User: The target is a bacterial HPr family phosphocarrier protein.

Target sequence: MRVGNLYEVEVTLQNSQGMHVRPAKLFVELAIKFSSHVDVVFKDLSANGKSIMGLLGLLAYKGCTLKIRATGDDAQEAVTALAKLVNSGFNEE

Starting antibody Fv: VH: QVQLVQSGAEVKKPGASVKVSCKASGYTFTSYGMHWVRQAPGQGLEWVGWILNYHGATFYAQKFRGRVTMTRDTSISTAYMELSRLRSDDTAVYYCARGARGKSGDDFGYWGRGTLVTVSS VL: QAVLTQPPSVSGAPGQRVTISCTGSSSNIDLFLFFHWYQQLPGTAPKLLIYGDNKRPSGVPDRFSGSKSGTSASLAITGLQAEDEADYYCQSFDLKLMATVFGGGTQLTVL

Co-folded model of the target and the binder:
């Protein structure tokens, strides 16, 4: 069911320490370039994707599945870019 | 209902240490972080640091690094902040505050009532 | 270290509208993301008043509103009442320092 310009994708954390401070910072720095509202969902937890403390509070680890949800005019571009960042392991090989 | 119950007021001499406790109830303790914020008399709010209760990872404001230690005991849902080598300008009310989750950004929606720490000779 | 600057005091008569500004250190529009506001009555812990720039928690009257423009935020209080006399703090997260930052606080006096 479409609710305005809502898009979401599922991604799996690739980097060894998961959603720690550096990945959270990189995620937020990218997310704020989009006007859309961004949510990151892990199990029953949801965080504003433009919030460092929110993302850290998800307690997401390597191998877990996150849902990136965006609502707004650039929502598709936002989820696409953010998913690429997560799938790259935040460039932490 | 969410509650954060802090330990009682403390009077310390310069050079001593103090350990303040914050017992949480009404939510899953390990699903949130705990922040510590202090307020000297007549002054504004100053962030001291944060502990992520699930992993025990900590992040301290630079001015407190080397003097502050934040810990938690998940079996009793309690966070602790210890400040060492106390000085008179450490006199303040020390608050615990629950970190953001869900729809909230980096806001603090729940606060303890504060613990007055007085440092005097 | 990043600074959030608030006026030390503001005042207004009952029924009036007042605003409290919160200005981030000068030049970097991307430094702060969200602003939050707290009300602190004498002798009490701060209470969350506005979060995410402009959202109100349940139980906060709609005469309190927030807004953001660039690295600055504003808290507006309309229909000023005597019980609004309190200290008000803005708060954000400094992406450069990776640290939570509070403004210096604003004392609101109701005349």
């Amino acid at each position: 069911m479409r609710v305005g310009n809502l898009y979401e994708v599922e991604v799996t954390l690739q980097n060894s320490q998961g959603m720690h401070v550096r990945p959270a910072k990189l995620f937020v720095e990218l997310a704020i370039k989009f006007s859309s509202h961004v949510d990151v969902v892990f199990k029953d937890l949801s965080a504003n994707g433009k919030s460092i403390m929110g993302l850290l509070g998800l307690l997401a680890y390597k191998g877990c599945t996150l849902k990136i949800r965006a609502t707004g005019d650039d929502a598709q571009e936002a989820v696409t870019a953010l998913a690429k960042l997560v799938n790259s392991g935040f460039n932490e090989e | 209902q969410v509650q954060l119950v802090q330990s009682g007021a403390e009077v310390k001499k310069p050079g001593a240490s103090v350990k303040v406790s914050c017992k949480a109830s009404g939510y899953t303790f390990t699903s949130y972080g705990m922040h510590w914020v202090r307020q000297a008399p007549g002054q504004g709010l100053e962030w001291v640091g944060w502990i992520l209760n699930y992993h025990g990872a900590t992040f301290y404001a630079q001015k407190f690094r080397g003097r502050v230690t934040m810990t938690r005991d998940t079996s009793i849902s309690t966070a602790y902040m210890e400040l060492s080598r106390l000085r008179s300008d450490d006199t303040a009310v020390y608050y615990c505050a629950r970190g953001a989750r869900g729809k909230s950004g980096d806001d603090f929606g729940y606060w303890g009532r504060g613990t007055l720490v007085t440092v005097s000779s | 270290q990043a600074v959030l600057t608030q006026p030390p005091s503001v005042s207004g008569a009952p029924g009036q509208r007042v605003t409290i500004s919160c200005t981030g250190s000068s030049s970097n529009i991307d430094l702060f993301l969200f602003f939050h506001w707290y009300q602190q009555l004498p002798g009490t812990a701060p209470k969350l008043l506005i979060y995410g720039d402009n959202k109100r928690p349940s139980g906060v009257p709609d005469r309190f509103s927030g807004s953001k423009s660039g690295t600055s935020a504003s808290l507006a209080i309309t229909g000023l009442q005597a019980e609004d006399e309190a200290d008000y703090y803005c708060q954000s997260f400094d992406l450069k320092l990776m640290a939570t930052v509070f403004g210096g606080g604003t004392q609101l006096t109701v005349l």

All structures here are computed, and so is each verdict on whether a substitution strengthens, weakens or maintains binding; nothing is measured.

The first mutant takes H:lysine 103 to glycine and H:glycine 105 to glutamate (each chain is numbered sequentially, with H: for heavy, L: for light and no prefix for the target). How does it fare?

Reply: The calculation has no real preference, so the start remains the parent sequence. In CDR-H3, H:Lys103 only grazes Ser46 and glycine loses that touch, while H:Glu105 brushes Ser51 just as H:Gly105 does. The pose shifts, and H:Asp106 stops resting against Met53.

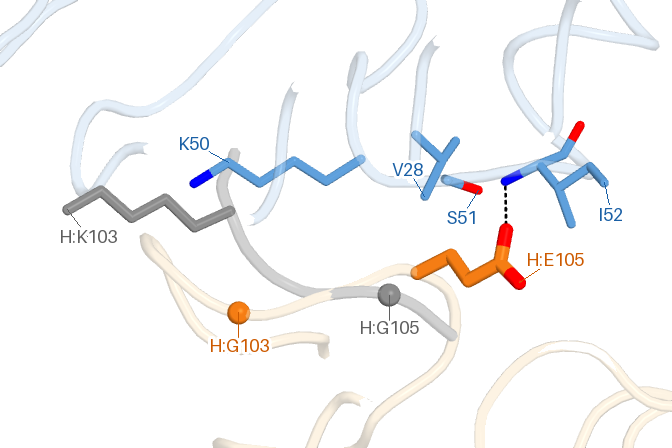
H:lysine 103 to glycine and H:glycine 105 to glutamate, with the old binder overlaid on the new pose, old side chains gray, new ones orange, and target Val28, Lys50, Ser51 and Ile52 blue. Dashes in these pictures mark polar contacts in a single prediction; the text follows the consensus of the predictions, so the two can differ.

User: What about H:tryptophan 50 to valine, H:histidine 55 to phenylalanine and L:leucine 33 to arginine?

Reply: This mutant is disfavored by the calculation. In the parent sequence, CDR-H2 sets H:Trp50 against Met53 and Leu56 and H:His55 against Leu59, while L:Leu33 in CDR-L1 meets Val28, Ile32 and Lys50. The mutant has no reliable pose, but shrinking the tryptophan or bringing a positive charge near Lys50 could spoil these largely nonpolar contacts.

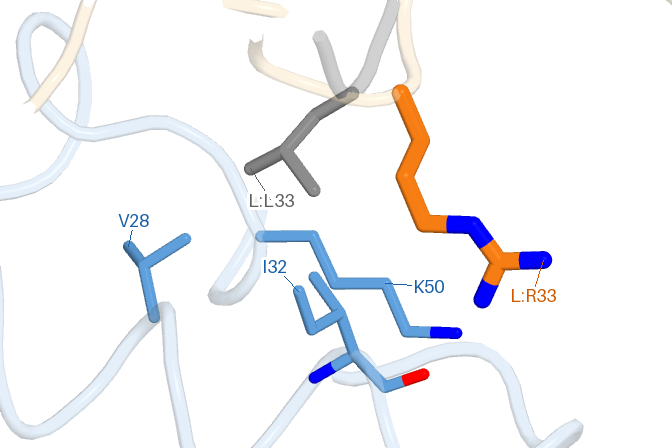
L:leucine 33 to arginine, overlaid on the earlier pose beside Val28, Ile32 and Lys50.

User: And H:serine 31 to aspartate, H:histidine 55 to isoleucine and H:aspartate 106 to asparagine?

Reply: The calculation disfavors them and cannot place the mutant with confidence. Beforehand, H:Ser31 skims Gly57, H:His55 meets Leu59, and H:Asp106 lies against Ser51 and Met53. Asparagine removes a negative charge from the start of a target helix, where such charges are often stabilizing, though any of the substitutions could be responsible.

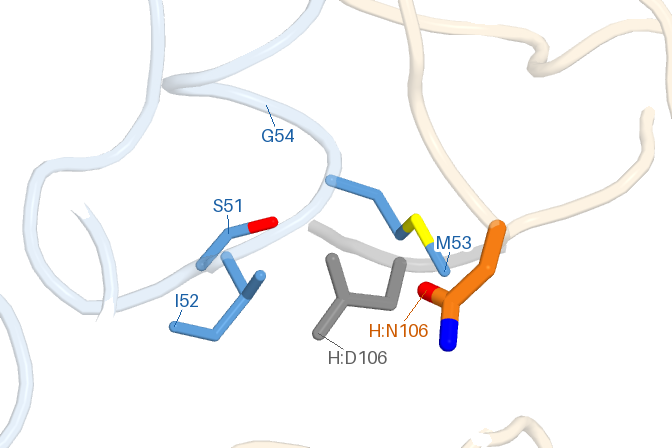
H:aspartate 106 to asparagine, overlaid on the earlier pose near Ser51 through Gly54.

User: How about H:glycine 102 to proline, H:glycine 105 to glutamate and L:leucine 95 to glutamate?

Reply: This combination is favored and becomes the parent sequence. In CDR-L3, L:Leu95 touches Ile52, whereas L:Glu95 reaches Val21 and forms a salt bridge with Lys25. H:Glu105 now leans on Met53, and H:Pro102, which only grazes Asn48, may stiffen its loop.

As the pose shifts, H:His55 gains a hydrogen bond to the Gly57 backbone and H:Lys103 settles against Ser46 and Ala47, while H:Leu52 leaves Leu59 and CDR-L1 loses some packing. The salt bridge plausibly helps, but its share is not isolated.

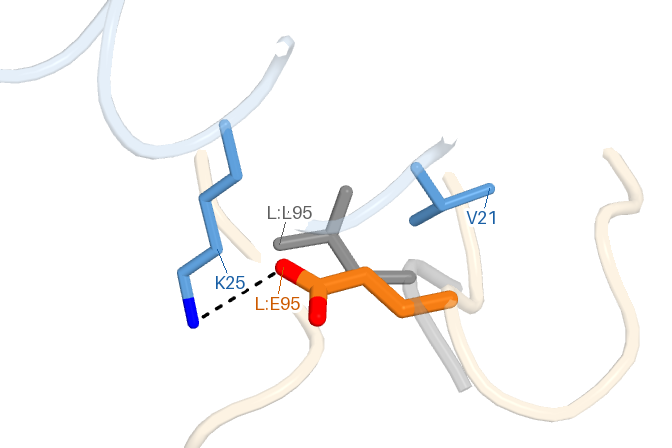
L:leucine 95 to glutamate near Val21 and Lys25, with the old binder overlaid on the new pose.

User: What does H:proline 102 to lysine do alone?

Reply: It is disfavored by the calculation. Lysine finds no lasting contact, and neighboring H:Lys103 loses its backbone hydrogen bond with the Asn48 backbone. Since proline itself hardly touches the target, it probably serves by shaping the loop for that bond.

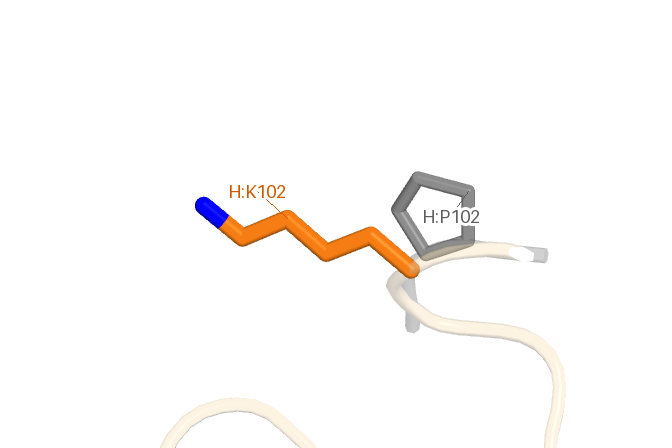
H:proline 102 to lysine, with no target residue close enough to draw.

User: What happens with H:leucine 52 to tryptophan, H:tyrosine 54 to arginine and L:phenylalanine 93 to glutamate?

Reply: The calculation strongly disfavors this mutant, leaving its pose uncertain. In the parent sequence, H:Leu52 touches Gly57, H:Tyr54 hydrogen-bonds to Asp44 and covers Leu45, and L:Phe93 sits among Ile52, Met53 and Leu56. Burying a carboxylate in that hydrophobic patch is likely costly, and the CDR-H2 substitutions may add to the cost.

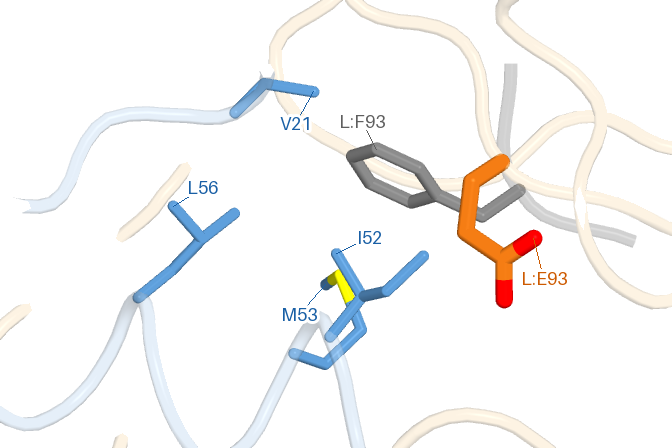
L:phenylalanine 93 to glutamate beside Val21, Ile52, Met53 and Leu56.

User: And H:aspartate 106 to arginine, L:aspartate 30 to asparagine and L:leucine 31 to histidine?

Reply: These are heavily disfavored, with no dependable pose. H:Asp106 hydrogen-bonds to Ser51 and the backbone of Ile52 and Met53, apparently capping the helix, and an arginine side chain cannot accept such bonds. The light-chain positions seem less involved: L:Asp30 bonds to Lys25 through its own backbone, and L:Leu31 merely brushes that lysine.

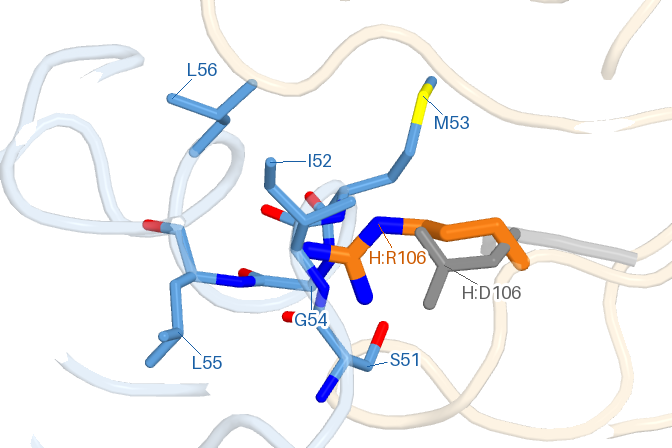
H:aspartate 106 to arginine, overlaid on the earlier pose along Ser51 through Leu56.

User: What of H:tyrosine 54 to lysine, H:lysine 103 to glycine and H:glutamate 105 to serine?

Reply: The calculation disfavors the set. H:Lys54 forms a salt bridge with Asp44 but gives up the ring's packing against Leu45. H:Gly103 keeps the backbone bond with Asn48 while losing the lysine's other contacts, including a salt bridge with Asp39. H:Ser105 only skims Met53, and H:His55 loses its bond to Gly57. The new charge pair apparently cannot offset the combined losses.

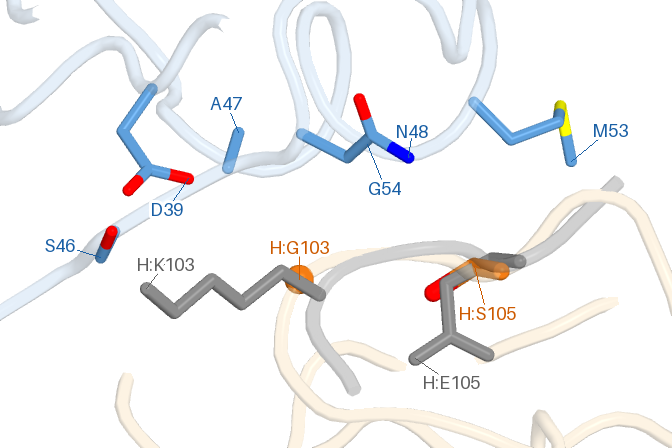
H:lysine 103 to glycine and H:glutamate 105 to serine near Asp39, Ser46, Asn48 and Met53.

User: Suppose the substitutions are H:lysine 103 to glycine, H:glutamate 105 to glycine and H:aspartate 106 to asparagine?

Reply: That mutant is strongly disfavored and cannot be reliably placed. It removes the side chains that reach Asp39 and Ser46 from position 103 and Met53 from position 105, and neutralizes the aspartate at the helix start. The added glycines may also loosen CDR-H3.

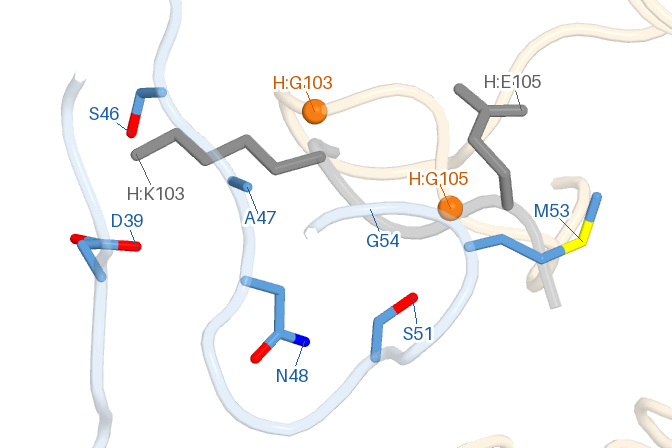
H:lysine 103 to glycine and H:glutamate 105 to glycine near Asp39, Asn48, Ser51 and Met53.

User: What about H:glutamate 105 to arginine by itself?

Reply: The calculation disfavors it by a wide margin. Glutamate rests against Met53, whereas arginine yields no trustworthy pose. The glutamate has no salt bridge to lose, so the contacts do not explain so large a drop; extra bulk or reversed charge may be the cause.

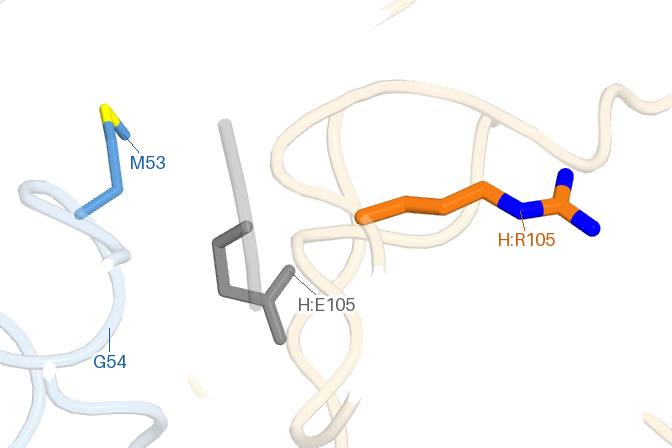
H:glutamate 105 to arginine, overlaid on the earlier pose beside Met53 and Gly54.

User: And H:histidine 55 to isoleucine, H:aspartate 106 to valine and L:leucine 33 to tryptophan?

Reply: Together they are sharply disfavored, and the pose is unresolved. Nonpolar side chains cannot reproduce the hydrogen bonds from H:His55 to Gly57 or from H:Asp106 to Ser51, Ile52 and Met53. Tryptophan might also crowd Val28 and Glu29, where L:Leu33 sits.

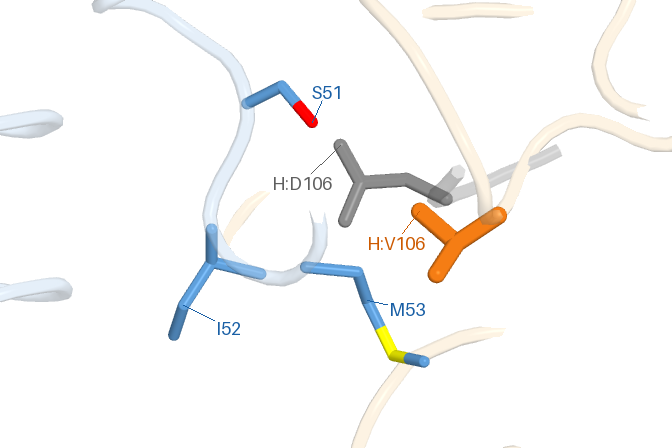
H:aspartate 106 to valine, overlaid on the earlier pose near Ser51, Ile52 and Met53.

User: How do H:serine 31 to aspartate and H:serine 104 to lysine fare?

Reply: The calculation strongly disfavors the pair and gives no convincing pose. H:Ser31 has no stable contact, but H:Ser104 hydrogen-bonds to Asn48. A long lysine may not fit there, although an effect of the aspartate cannot be excluded.

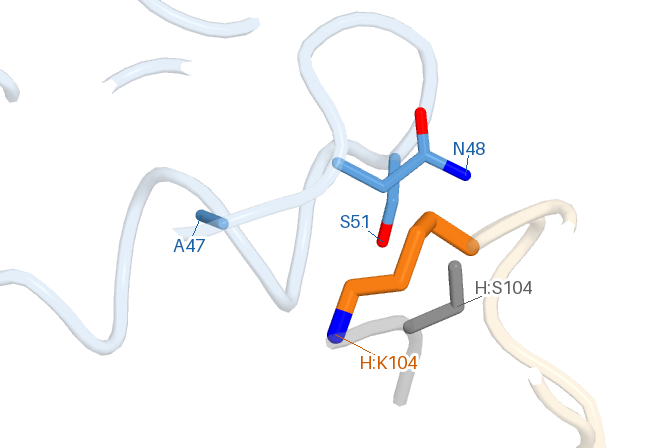
H:serine 104 to lysine, overlaid on the earlier pose near Ala47, Asn48 and Ser51.

User: What does H:leucine 52 to glutamine do?

Reply: It is strongly favored by the calculation and joins the parent sequence. Leucine lies against Gly57, while glutamine lies against Leu45. H:Trp50 now reaches Gly57, and the backbones of H:Pro102 and H:Glu105 gain hydrogen bonds to Asn48 and Ser51 respectively, though H:Asp106 loses its packing with Met53. Glutamine shows no hydrogen bond of its own to the target, so it may help by letting the surrounding loops seat better.

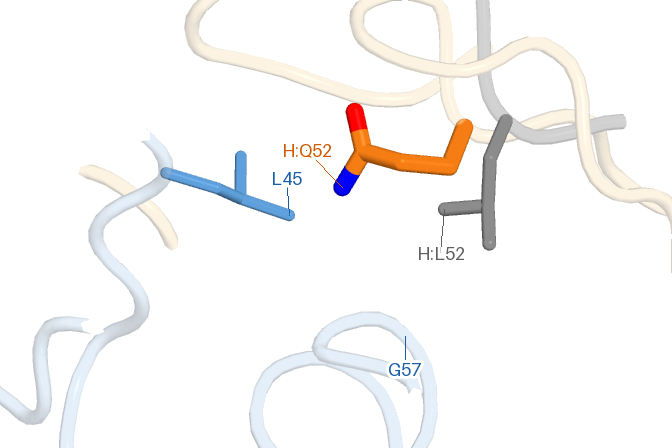
H:leucine 52 to glutamine beside Leu45 and Gly57.

User: And L:leucine 31 to glutamate with L:methionine 98 to phenylalanine?

Reply: This pair is heavily disfavored. Neither residue at L:31 holds a target contact, and L:Phe98 keeps the methionine's contact with Val21 while adding Leu56. The contacts leave the result unexplained, and extra packing need not mean better predicted binding.

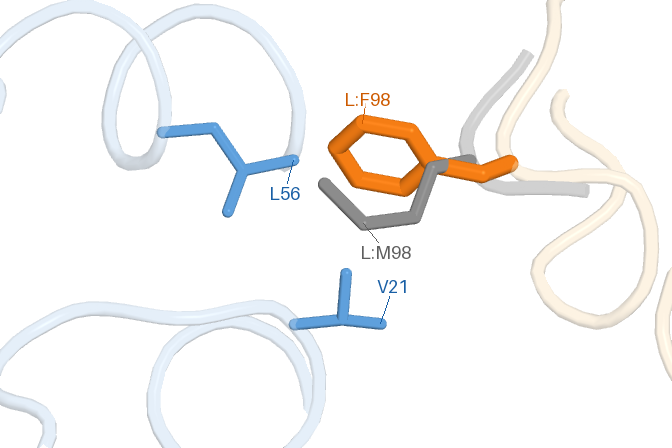
L:methionine 98 to phenylalanine beside Val21 and Leu56.

User: What about H:lysine 103 to glycine with L:methionine 98 to threonine?

Reply: The calculation favors this mutant, making it the parent sequence. H:Gly103 sheds the lysine's packing along Ser46 to Asn48 but keeps the backbone bond, and the smaller L:Thr98 still touches Val21. H:Phe59 gains Gly57, and H:Ser104 bonds to Asn48 as H:Pro102 stops doing so. Glycine 103 also appears in neutral and disfavored mutants, so neither substitution can take the credit alone.

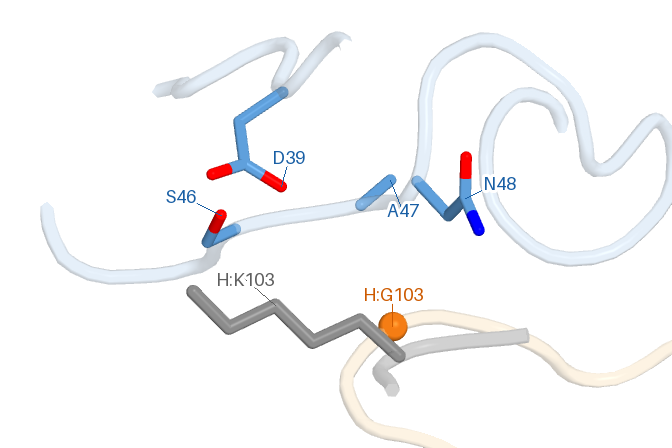
H:lysine 103 to glycine near Asp39, Ser46, Ala47 and Asn48.

User: How does L:phenylalanine 32 to proline fare?

Reply: It is neither favored nor disfavored, and the parent sequence stays. L:Phe32 covers Lys25, Val28 and Ile52, whereas proline touches Ile32. L:Leu31 picks up Glu29 and Ile32, L:Phe34 picks up Val28, and L:Phe93 loses Leu56. CDR-L1 seems to trade one arrangement for a comparable one.

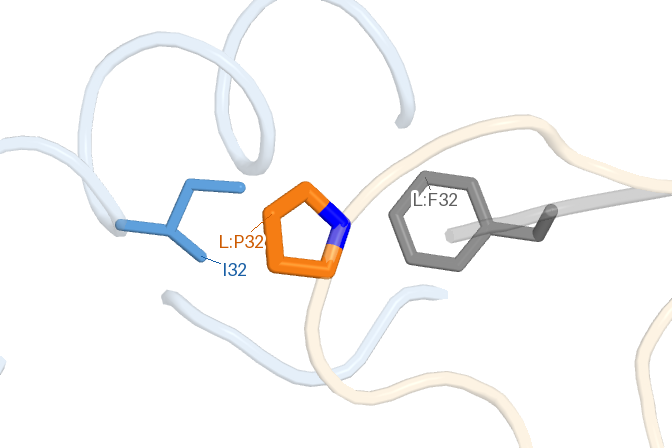
L:phenylalanine 32 to proline beside target Ile32, with the old binder overlaid on the new pose.

User: Which sequence ranks highest overall?

Reply: Strongly favored over the start, and with a confidently predicted interface, it is: VH: QVQLVQSGAEVKKPGASVKVSCKASGYTFTSYGMHWVRQAPGQGLEWVGWIQNYHGATFYAQKFRGRVTMTRDTSISTAYMELSRLRSDDTAVYYCARGARPGSEDDFGYWGRGTLVTVSS VL: QAVLTQPPSVSGAPGQRVTISCTGSSSNIDLFLFFHWYQQLPGTAPKLLIYGDNKRPSGVPDRFSGSKSGTSASLAITGLQAEDEADYYCQSFDEKLTATVFGGGTQLTVL

It carries H:leucine 52 to glutamine, H:glycine 102 to proline, H:lysine 103 to glycine, H:glycine 105 to glutamate, L:leucine 95 to glutamate and L:methionine 98 to threonine.

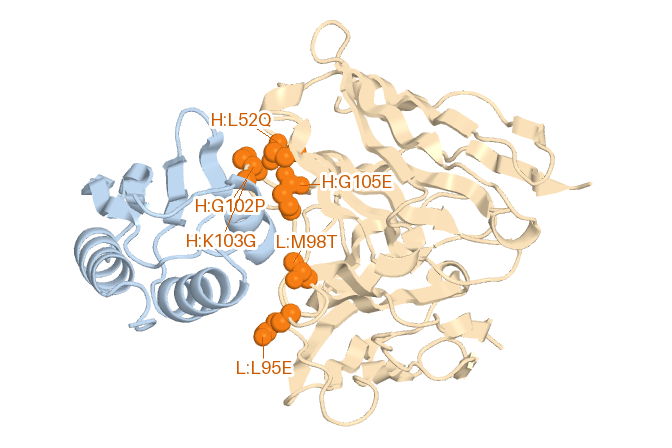
The whole final complex, with the target pale blue, the binder pale orange and side chains that differ from the start as orange spheres.

User: What does this target want from a binder?

Reply: The predictions favor aromatic cover for the hydrophobic helix bearing Ile52, Met53 and Leu56, supplied by H:Trp47, H:Trp50 and L:Phe93, with H:Asp106 accepting hydrogen bonds at its start. In CDR-H3 they favor proline at 102, a backbone bond from 103 to Asn48, a small polar serine at 104 and glutamate at 105.

Around that core, the preferred design puts H:Gln52 and H:Tyr54 against Leu45, bonds H:His55 to Gly57 and pairs acidic L:Glu95 with Lys25. L:32 tolerates either phenylalanine or proline.

The clearest things to avoid are lysine at H:102 and arginine at H:105, each disfavored alone. Replacing H:Asp106, shrinking H:Trp50, charging L:Phe93 or H:Ser104, and placing phenylalanine at L:98 also look unfavorable, though that evidence comes only from combined substitutions.